The target is the Xcc1710-like domain-containing protein.

Target sequence: MKLHQDSSGALNTVTGYGAGYVDINLERHTGSIIVMPEKPVISWPVSSFEALSPEHFALLIEPAPEVVIFGSGERLRFPHPRLTAALAAHRIGVETMDFKAACRTYNILMAEGRKVAAALLIEG

Starting minibinder: SRREEAAIREARRAIEEARRGTREGIEKALRALERMGRGAKEFLKLMLAFLDVLYDAEEAGVITPEERYEIVKRLRKEFERIEEEERRARQ

This is the structural model for those sequences.
């Protein structure tokens, strides 16, 4: 693994989280994101659970992670199967949990060297 | 090496003790991590286990969000230093 000057280039690590935010490598994000260990953080253009669409999850097909950790926000809420059907068709599993659990689980899998993606919903 | 293994064991023990959620335990774990000096993969794993301790301590009011942020910033800086030294050692 190679670090860039000014802390860029490190594996994407959740370094903080709280109500309405997540910090990736000490950079604060207040909107929903998709984070993967070795790719730039992606702004996830959804701000409520009810606005989720199949296209929001289909974004994860191309990077093809082994597993998607879906953080459903402050409360545990499971996406309707039609929302994740395209991922299932590509043999990409989705593990749903609340926001804090998703941040912790992503870090564990990332540190183990797993090809993980976290899709983190931040509502608001 | 024996020193690296001892430092890893010390840090792991200190983090486990810090799960009790005291400021003193947290400070001890932070110093134990900073003393590792080598082993980027092991440092990362231990740092992440410690982050969970810090988040729980913040929720319990033992440390402030600002304190958690500064601790994480110090650990990230140490992780980057360790990675840089390992990269240079392979050249």
């Amino acid at each position: 693994m190679k670090l860039h000057q000014d802390s860029s280039g490190a594996l994407n690590t959740v370094t903080g989280y709280g109500a309405g935010y997540v910090d990736i490598n000490l950079e604060r994000h207040t909107g929903s994101i998709i984070v993967m260990p070795e790719k730039p953080v992606i702004s996830w253009p959804v701000s409520s659970f009810e606005a989720l669409s199949p296209e929001h999850f289909a974004l994860l097909i191309e990077p093809a992670p082994e597993v998607v950790i879906f953080g459903s926000g402050e409360r545990l809420r499971f996406p309707h199967p039609r929302l994740t059907a395209a991922l299932a068709a590509h043999r990409i599993g989705v593990e749903t949990m609340d926001f804090k659990a998703a941040c912790r689980t992503y870090n564990i899998l990332m540190a183990e060297g797993r090809k993980v993606a976290a899709a983190l919903l931040i509502e608001g | 090496s024996r020193r690296e293994e001892a430092a890893i064991r010390e840090a792991r023990r200190a983090i486990e003790e810090a799960r009790r959620g005291t400021r003193e335990g947290i400070e001890k774990a932070l110093r134990a991590l900073e003393r590792m000096g080598r082993g980027a993969k092991e440092f990362l794993k231990l740092m992440l286990a410690f982050l969970d301790v810090l988040y729980d301590a913040e929720e319990a009011g033992v440390i402030t969000p600002e304190e958690r942020y500064e601790i994480v910033k110090r650990l990230r800086k140490e992780f980057e230093r360790i990675e840089e030294e390992e990269r240079r050692a392979r050249q």

All structures and binding effects described here are predicted by computer, not measured in the lab.

Round 1 makes two edits to the binder: arginine in place of Lys45, which has no steady target contact, and glutamate in place of Arg76, which rests against the target's Asn25 and Leu26. The result is a large predicted loss. The binder can no longer be placed with confidence. Reversing a charge at the interface is the likelier cause, but the edits aren't separated.

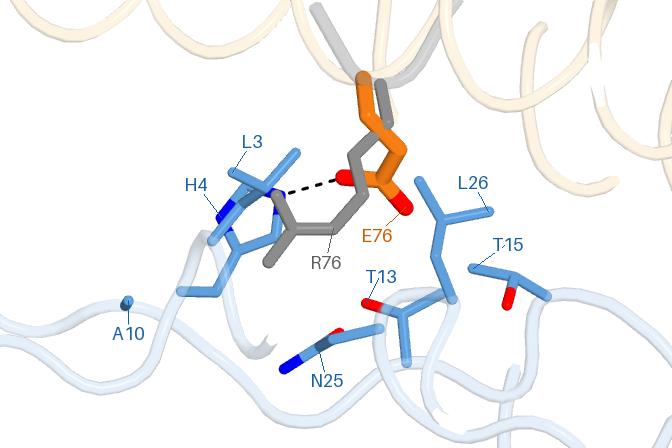
Glutamate (orange) in place of binder Arg76 (gray), with target residues in blue, including Thr13, Asn25 and Leu26. Dashes in these pictures mark polar contacts in a single prediction; a bond that most other predictions lack is treated as absent in the text.

Round 2 puts threonine in place of Arg68, which hydrogen-bonds to the target's Tyr21. It ranks worse than the parent sequence, still the starting design. No reliable binding mode emerges, perhaps because threonine is too short to reach the target and poorly suited to a helix.

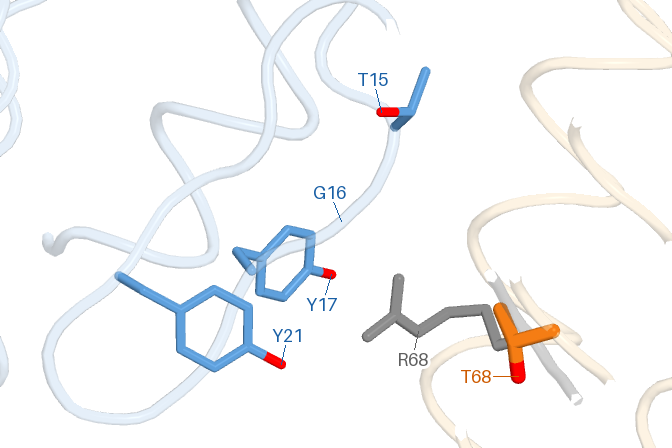
Threonine in place of Arg68, with target Thr15, Gly16, Tyr17 and Tyr21.

Round 3 tries valine in place of Glu83, a helix 4 residue with no lasting target contact. Predicted affinity hardly moves. Valine finds no partner either, and the edit is not kept.

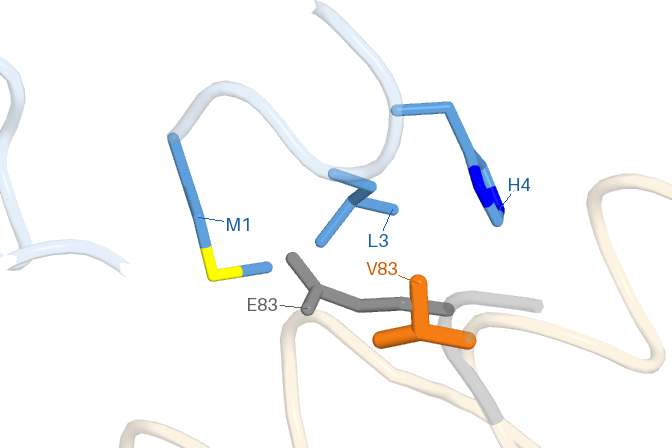
Valine in place of Glu83, with target Met1, Leu3 and His4.

Round 4 combines alanine in place of Arg68, the partner of target Tyr21, with leucine in place of Val72, which sits against target Thr15 and Leu26. The pair is computed to be strongly unfavorable. The complex becomes uncertain, which could reflect lost reach at 68, crowding at 72, or both.

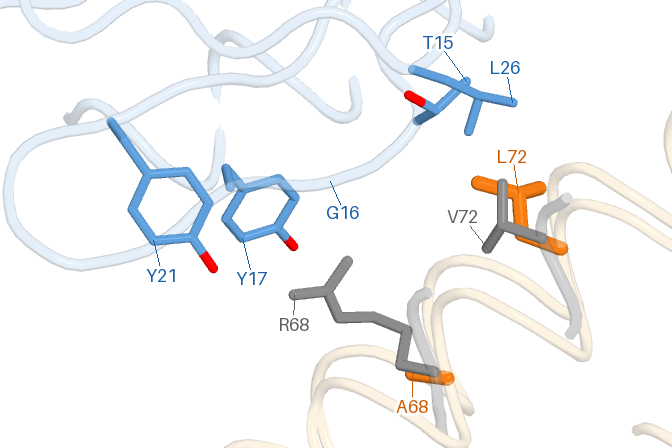
Alanine in place of Arg68 and leucine in place of Val72, with target Thr15, Tyr21 and Leu26.

Round 5 puts glutamate in place of Leu51, which only grazes the target's Val14, Thr15 and Asn107. Predicted affinity falls sharply. There is no dependable complex to inspect, but partly burying a charge may be costly, or the leucine may support the binder's own fold.

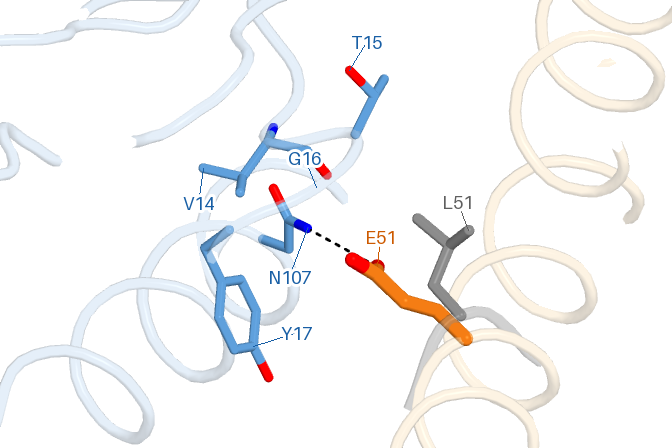
Glutamate in place of Leu51, with target Val14, Thr15 and Asn107.

Round 6 tests phenylalanine in place of Tyr55, whose ring extends from helix 3 onto the target's Gly16 and Tyr17. This brings a large predicted gain and becomes the parent sequence. The ring now also meets target Thr15 and Arg104. Binder Leu48 picks up target Met110 and Ala111, while binder Leu44 and Asp52 lose some packing. Shedding the hydroxyl probably lets the ring settle where a polar group is poorly accommodated.

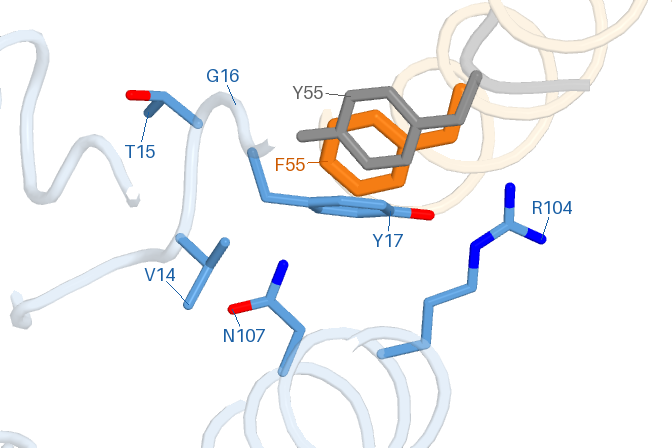
Phenylalanine in place of Tyr55, with target Thr15, Gly16, Tyr17 and Arg104.

Round 7 returns to valine in place of Glu83, which still lacks a steady target contact. On this parent sequence it ranks far worse. Valine makes no steady contact either, yet the binder is modelled in a different orientation. Local contacts don't explain the result.

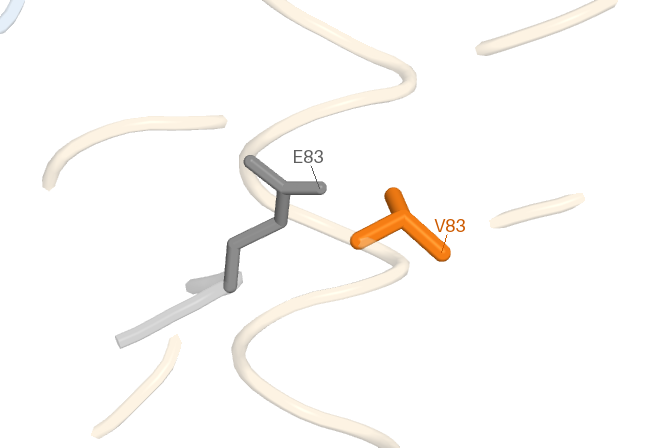
Valine in place of Glu83, with the old binder overlaid on the new pose and no target residue close enough to draw.

Round 8 puts lysine in place of Tyr69, which lies against the target's Leu26. The edit is expected to hurt. Lysine only brushes that leucine, and although binder Arg68 gains a hydrogen bond to the backbone of target Thr15, a ring seems the better cover for this hydrophobic spot.

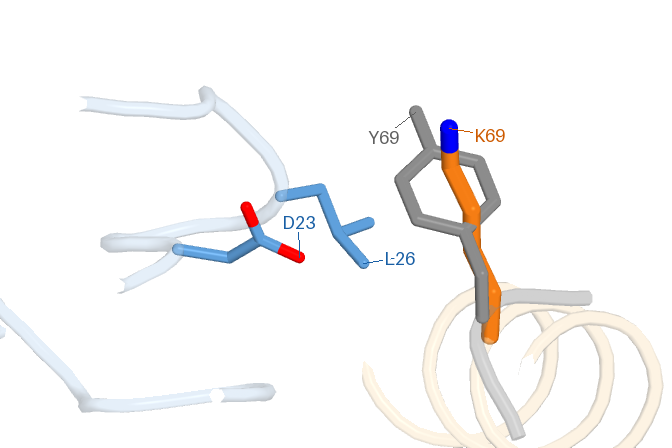
Lysine in place of Tyr69, with target Asp23 and Leu26.

Round 9 tries alanine in place of Val72, which contacts target Thr15 and Leu26. The ranking is essentially unchanged, so the parent sequence stays. Alanine scarcely reaches either residue, but binder Tyr69 gains a hydrogen bond to the backbone of target Leu26, possibly compensating.

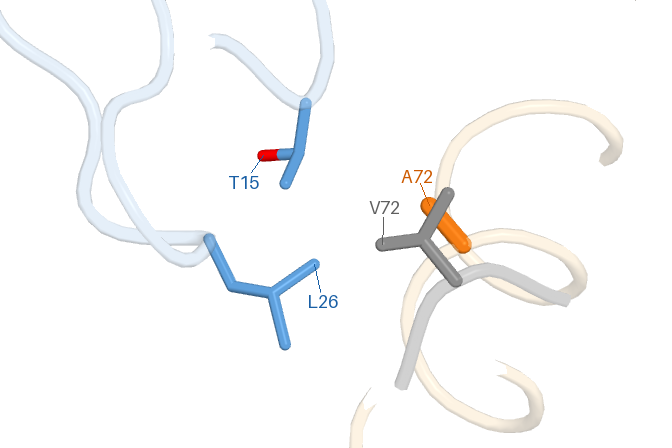
Alanine in place of Val72, with target Thr15 and Leu26.

Round 10 pairs tryptophan in place of Phe55, which covers target Thr15, Gly16, Tyr17 and Arg104, with lysine in place of Arg76, which hydrogen-bonds to target Asn25 and leans on Leu26. Together they give a predicted loss. Tryptophan adds target Val14, but lysine lacks the hydrogen bond, and binder Leu48 and Arg68 lose packing as Leu44 and Asp52 regain it. The larger ring may shift how the helices sit.

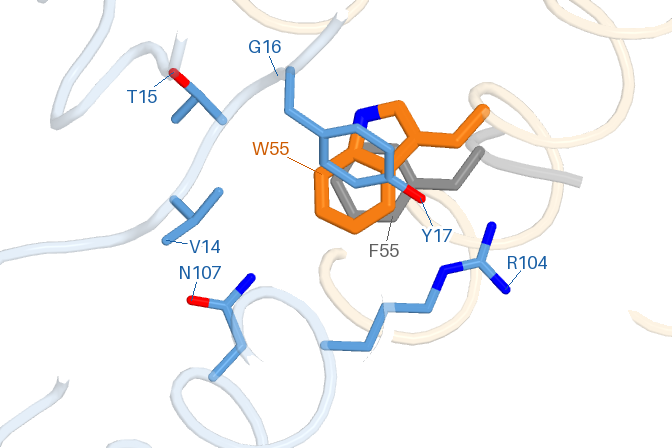
Tryptophan in place of Phe55, with target Val14, Thr15, Gly16, Tyr17 and Arg104.

Round 11 isolates lysine in place of Arg76, the neighbor of target Asn25 and Leu26. It is computed to be about neutral and is not carried forward. Lysine keeps the packing without the hydrogen bond, which points to tryptophan as the problem in round 10.

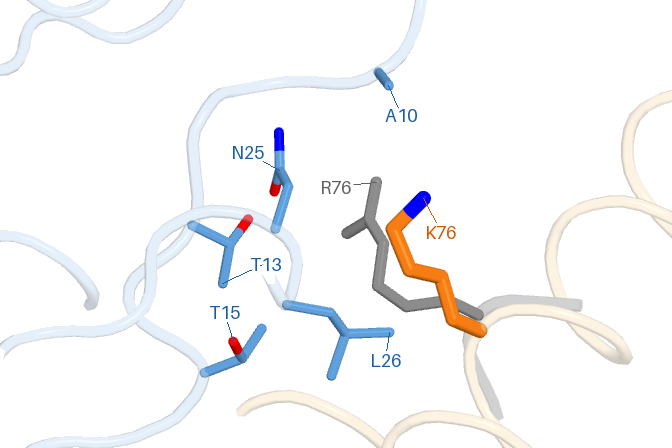
Lysine in place of Arg76, with target Thr13, Asn25 and Leu26.

Round 12 puts leucine in place of Phe55, the ring spanning target Thr15 to Tyr17 and Arg104. Predicted affinity falls. Leucine holds only Tyr17, and binder Leu48 loses target Met110 and Ala111. A flat ring probably covers the backbone around the target's glycine better than a branched chain can.

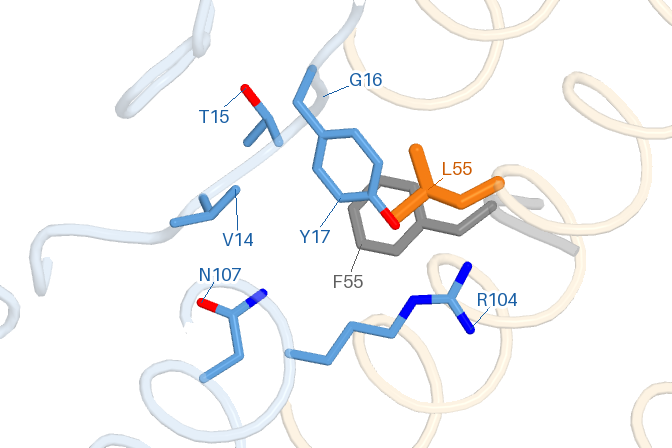
Leucine in place of Phe55, with target Thr15, Gly16, Tyr17 and Arg104.

Round 13 repeats leucine in place of Phe55 at that same patch and adds tryptophan in place of Glu59, which forms a salt bridge with target Lys100. The predicted loss is large. Leucine again holds only target Tyr17, and tryptophan finds no stable partner. Since leucine alone costs less, the missing salt bridge plausibly adds to the damage.

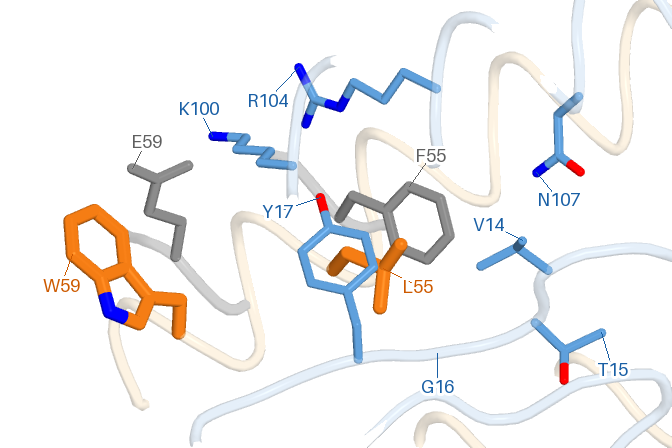
Leucine in place of Phe55 and tryptophan in place of Glu59, with target Tyr17, Lys100 and Arg104.

Round 14 tests valine in place of Leu48, which touches the target's Met110 and Ala111. Predicted affinity rises, making this the parent sequence. Valine nestles against target Asn107, Ile108 and Ala111. Binder Leu44 now reaches target Met110 and Ala111, and binder Lys45 also meets that alanine. The shorter side chain may let helix 3 fit more closely against the target's helix.

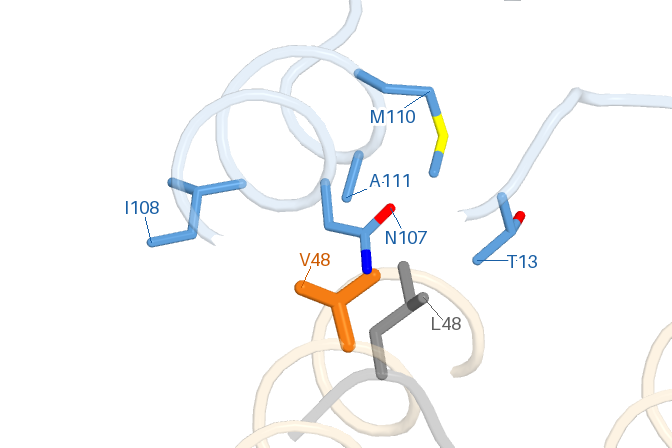
Valine in place of Leu48, with target Asn107, Ile108, Met110 and Ala111.

Round 15 combines alanine in place of Val72, which rests on target Thr15 and Leu26, with tyrosine in place of Phe79, which has no consistent target contact. The design ranks better, and both edits are kept. Alanine makes only glancing contact, while tyrosine lies against target Ala10 and hydrogen-bonds to the backbone of Leu11. Binder Arg76 gains hydrogen bonds to that backbone and to target Thr13, though binder Arg68 loses one to target Thr15. Alanine alone is neutral on an earlier parent sequence, so the new hydroxyl is the likelier source of the gain.

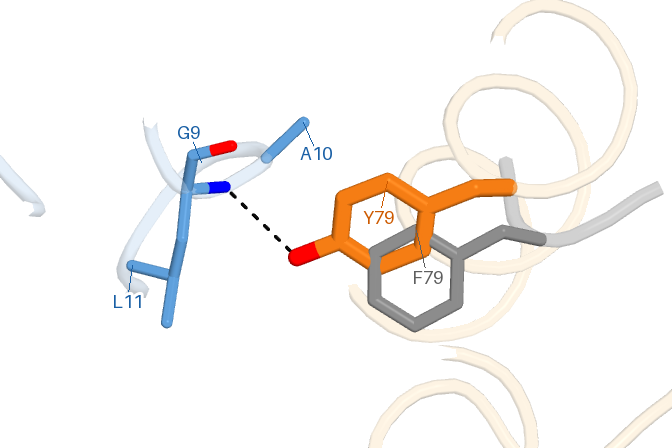
Tyrosine in place of Phe79, with target Gly9, Ala10 and Leu11.

Round 16 tries histidine in place of Tyr69, which covers target Leu26, and valine in place of Glu83, which now lies against target Gly9 and Ala10. Predicted binding holds level, and neither edit is kept. Both new residues preserve those contacts, suggesting that neither contact needs the original side chain.

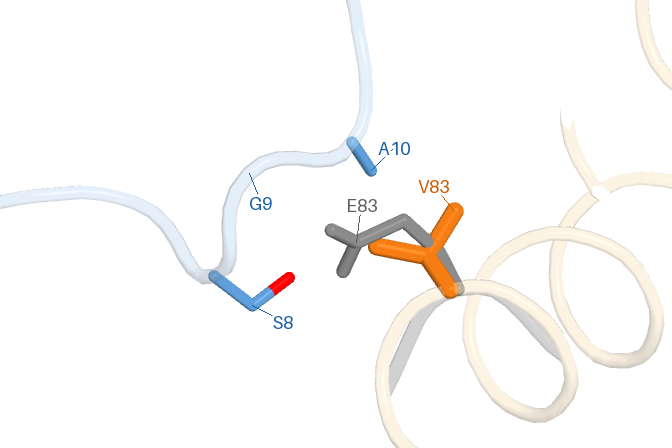
Valine in place of Glu83, with target Ser8, Gly9 and Ala10.

Round 17 puts glutamine in place of Arg68 and glutamate in place of Lys73. The arginine touches target Gly16, hydrogen-bonds to Tyr21 and pairs with Asp23, close to the target's like-charged Arg28, while the lysine rests on target Leu26. No clear change is predicted, so the parent sequence stands. Glutamine hydrogen-bonds to the backbone of target Thr15, glutamate keeps the Leu26 contact, and binder Tyr69 bonds to that leucine's backbone. These bonds and reduced repulsion may offset the lost interactions.

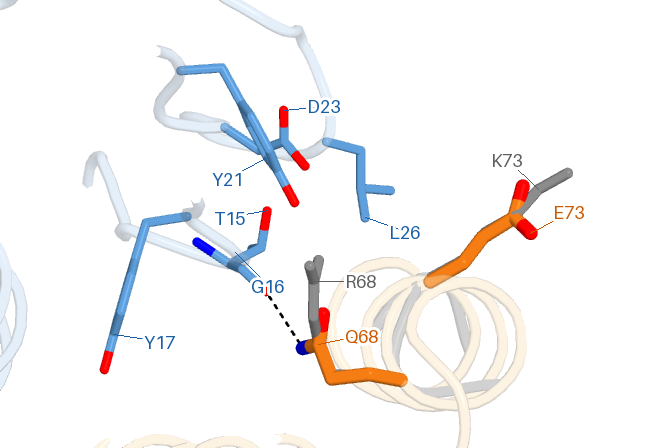
Glutamine in place of Arg68 and glutamate in place of Lys73, with target Thr15, Tyr21, Asp23 and Leu26.

The best design overall comes from round 15. It carries Val48, Phe55, Ala72 and Tyr79, ranks far better than the start, and has a confidently predicted interface.

Final sequence: SRREEAAIREARRAIEEARRGTREGIEKALRALERMGRGAKEFLKLMVAFLDVLFDAEEAGVITPEERYEIAKRLRKEYERIEEEERRARQ

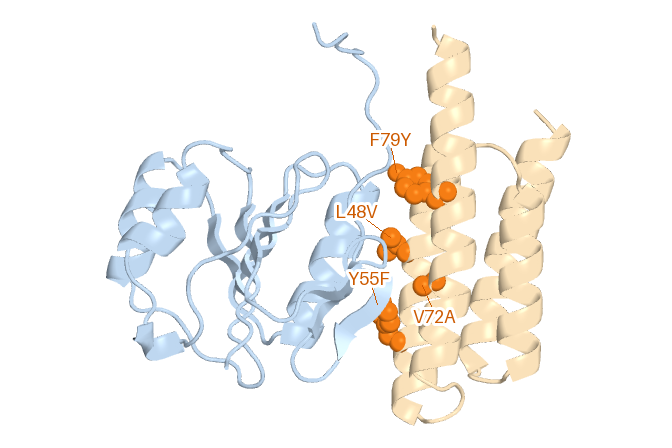
The whole final complex, with the target pale blue, the binder pale orange and side chains that differ from the start as orange spheres.

Against this target, the predictions favor two closely fitted binder helices. On helix 3, position 55 does best with phenylalanine over target Thr15 to Tyr17, ahead of tyrosine, leucine and apparently tryptophan. A compact valine suits position 48, with Leu44 alongside covering target Met110 and Ala111. Acidic residues at 56 and 59 pair with the target's Arg104 and Lys100.

On helix 4, the predictions favor a ring at 69 against target Leu26, a small residue at 72, and a long polar side chain at 68. Tyrosine at 79 and a long basic residue at 76 engage the target's loops, with hydrogen bonds around Leu11 in the best design.

They argue against glutamate at 51, threonine at 68 and lysine at 69. Glutamate at 76, leucine at 72 and tryptophan at 59 are also suspect, though each appears only alongside another edit. Valine at 83 offers no predicted benefit and, depending on the parent sequence, can cost a great deal.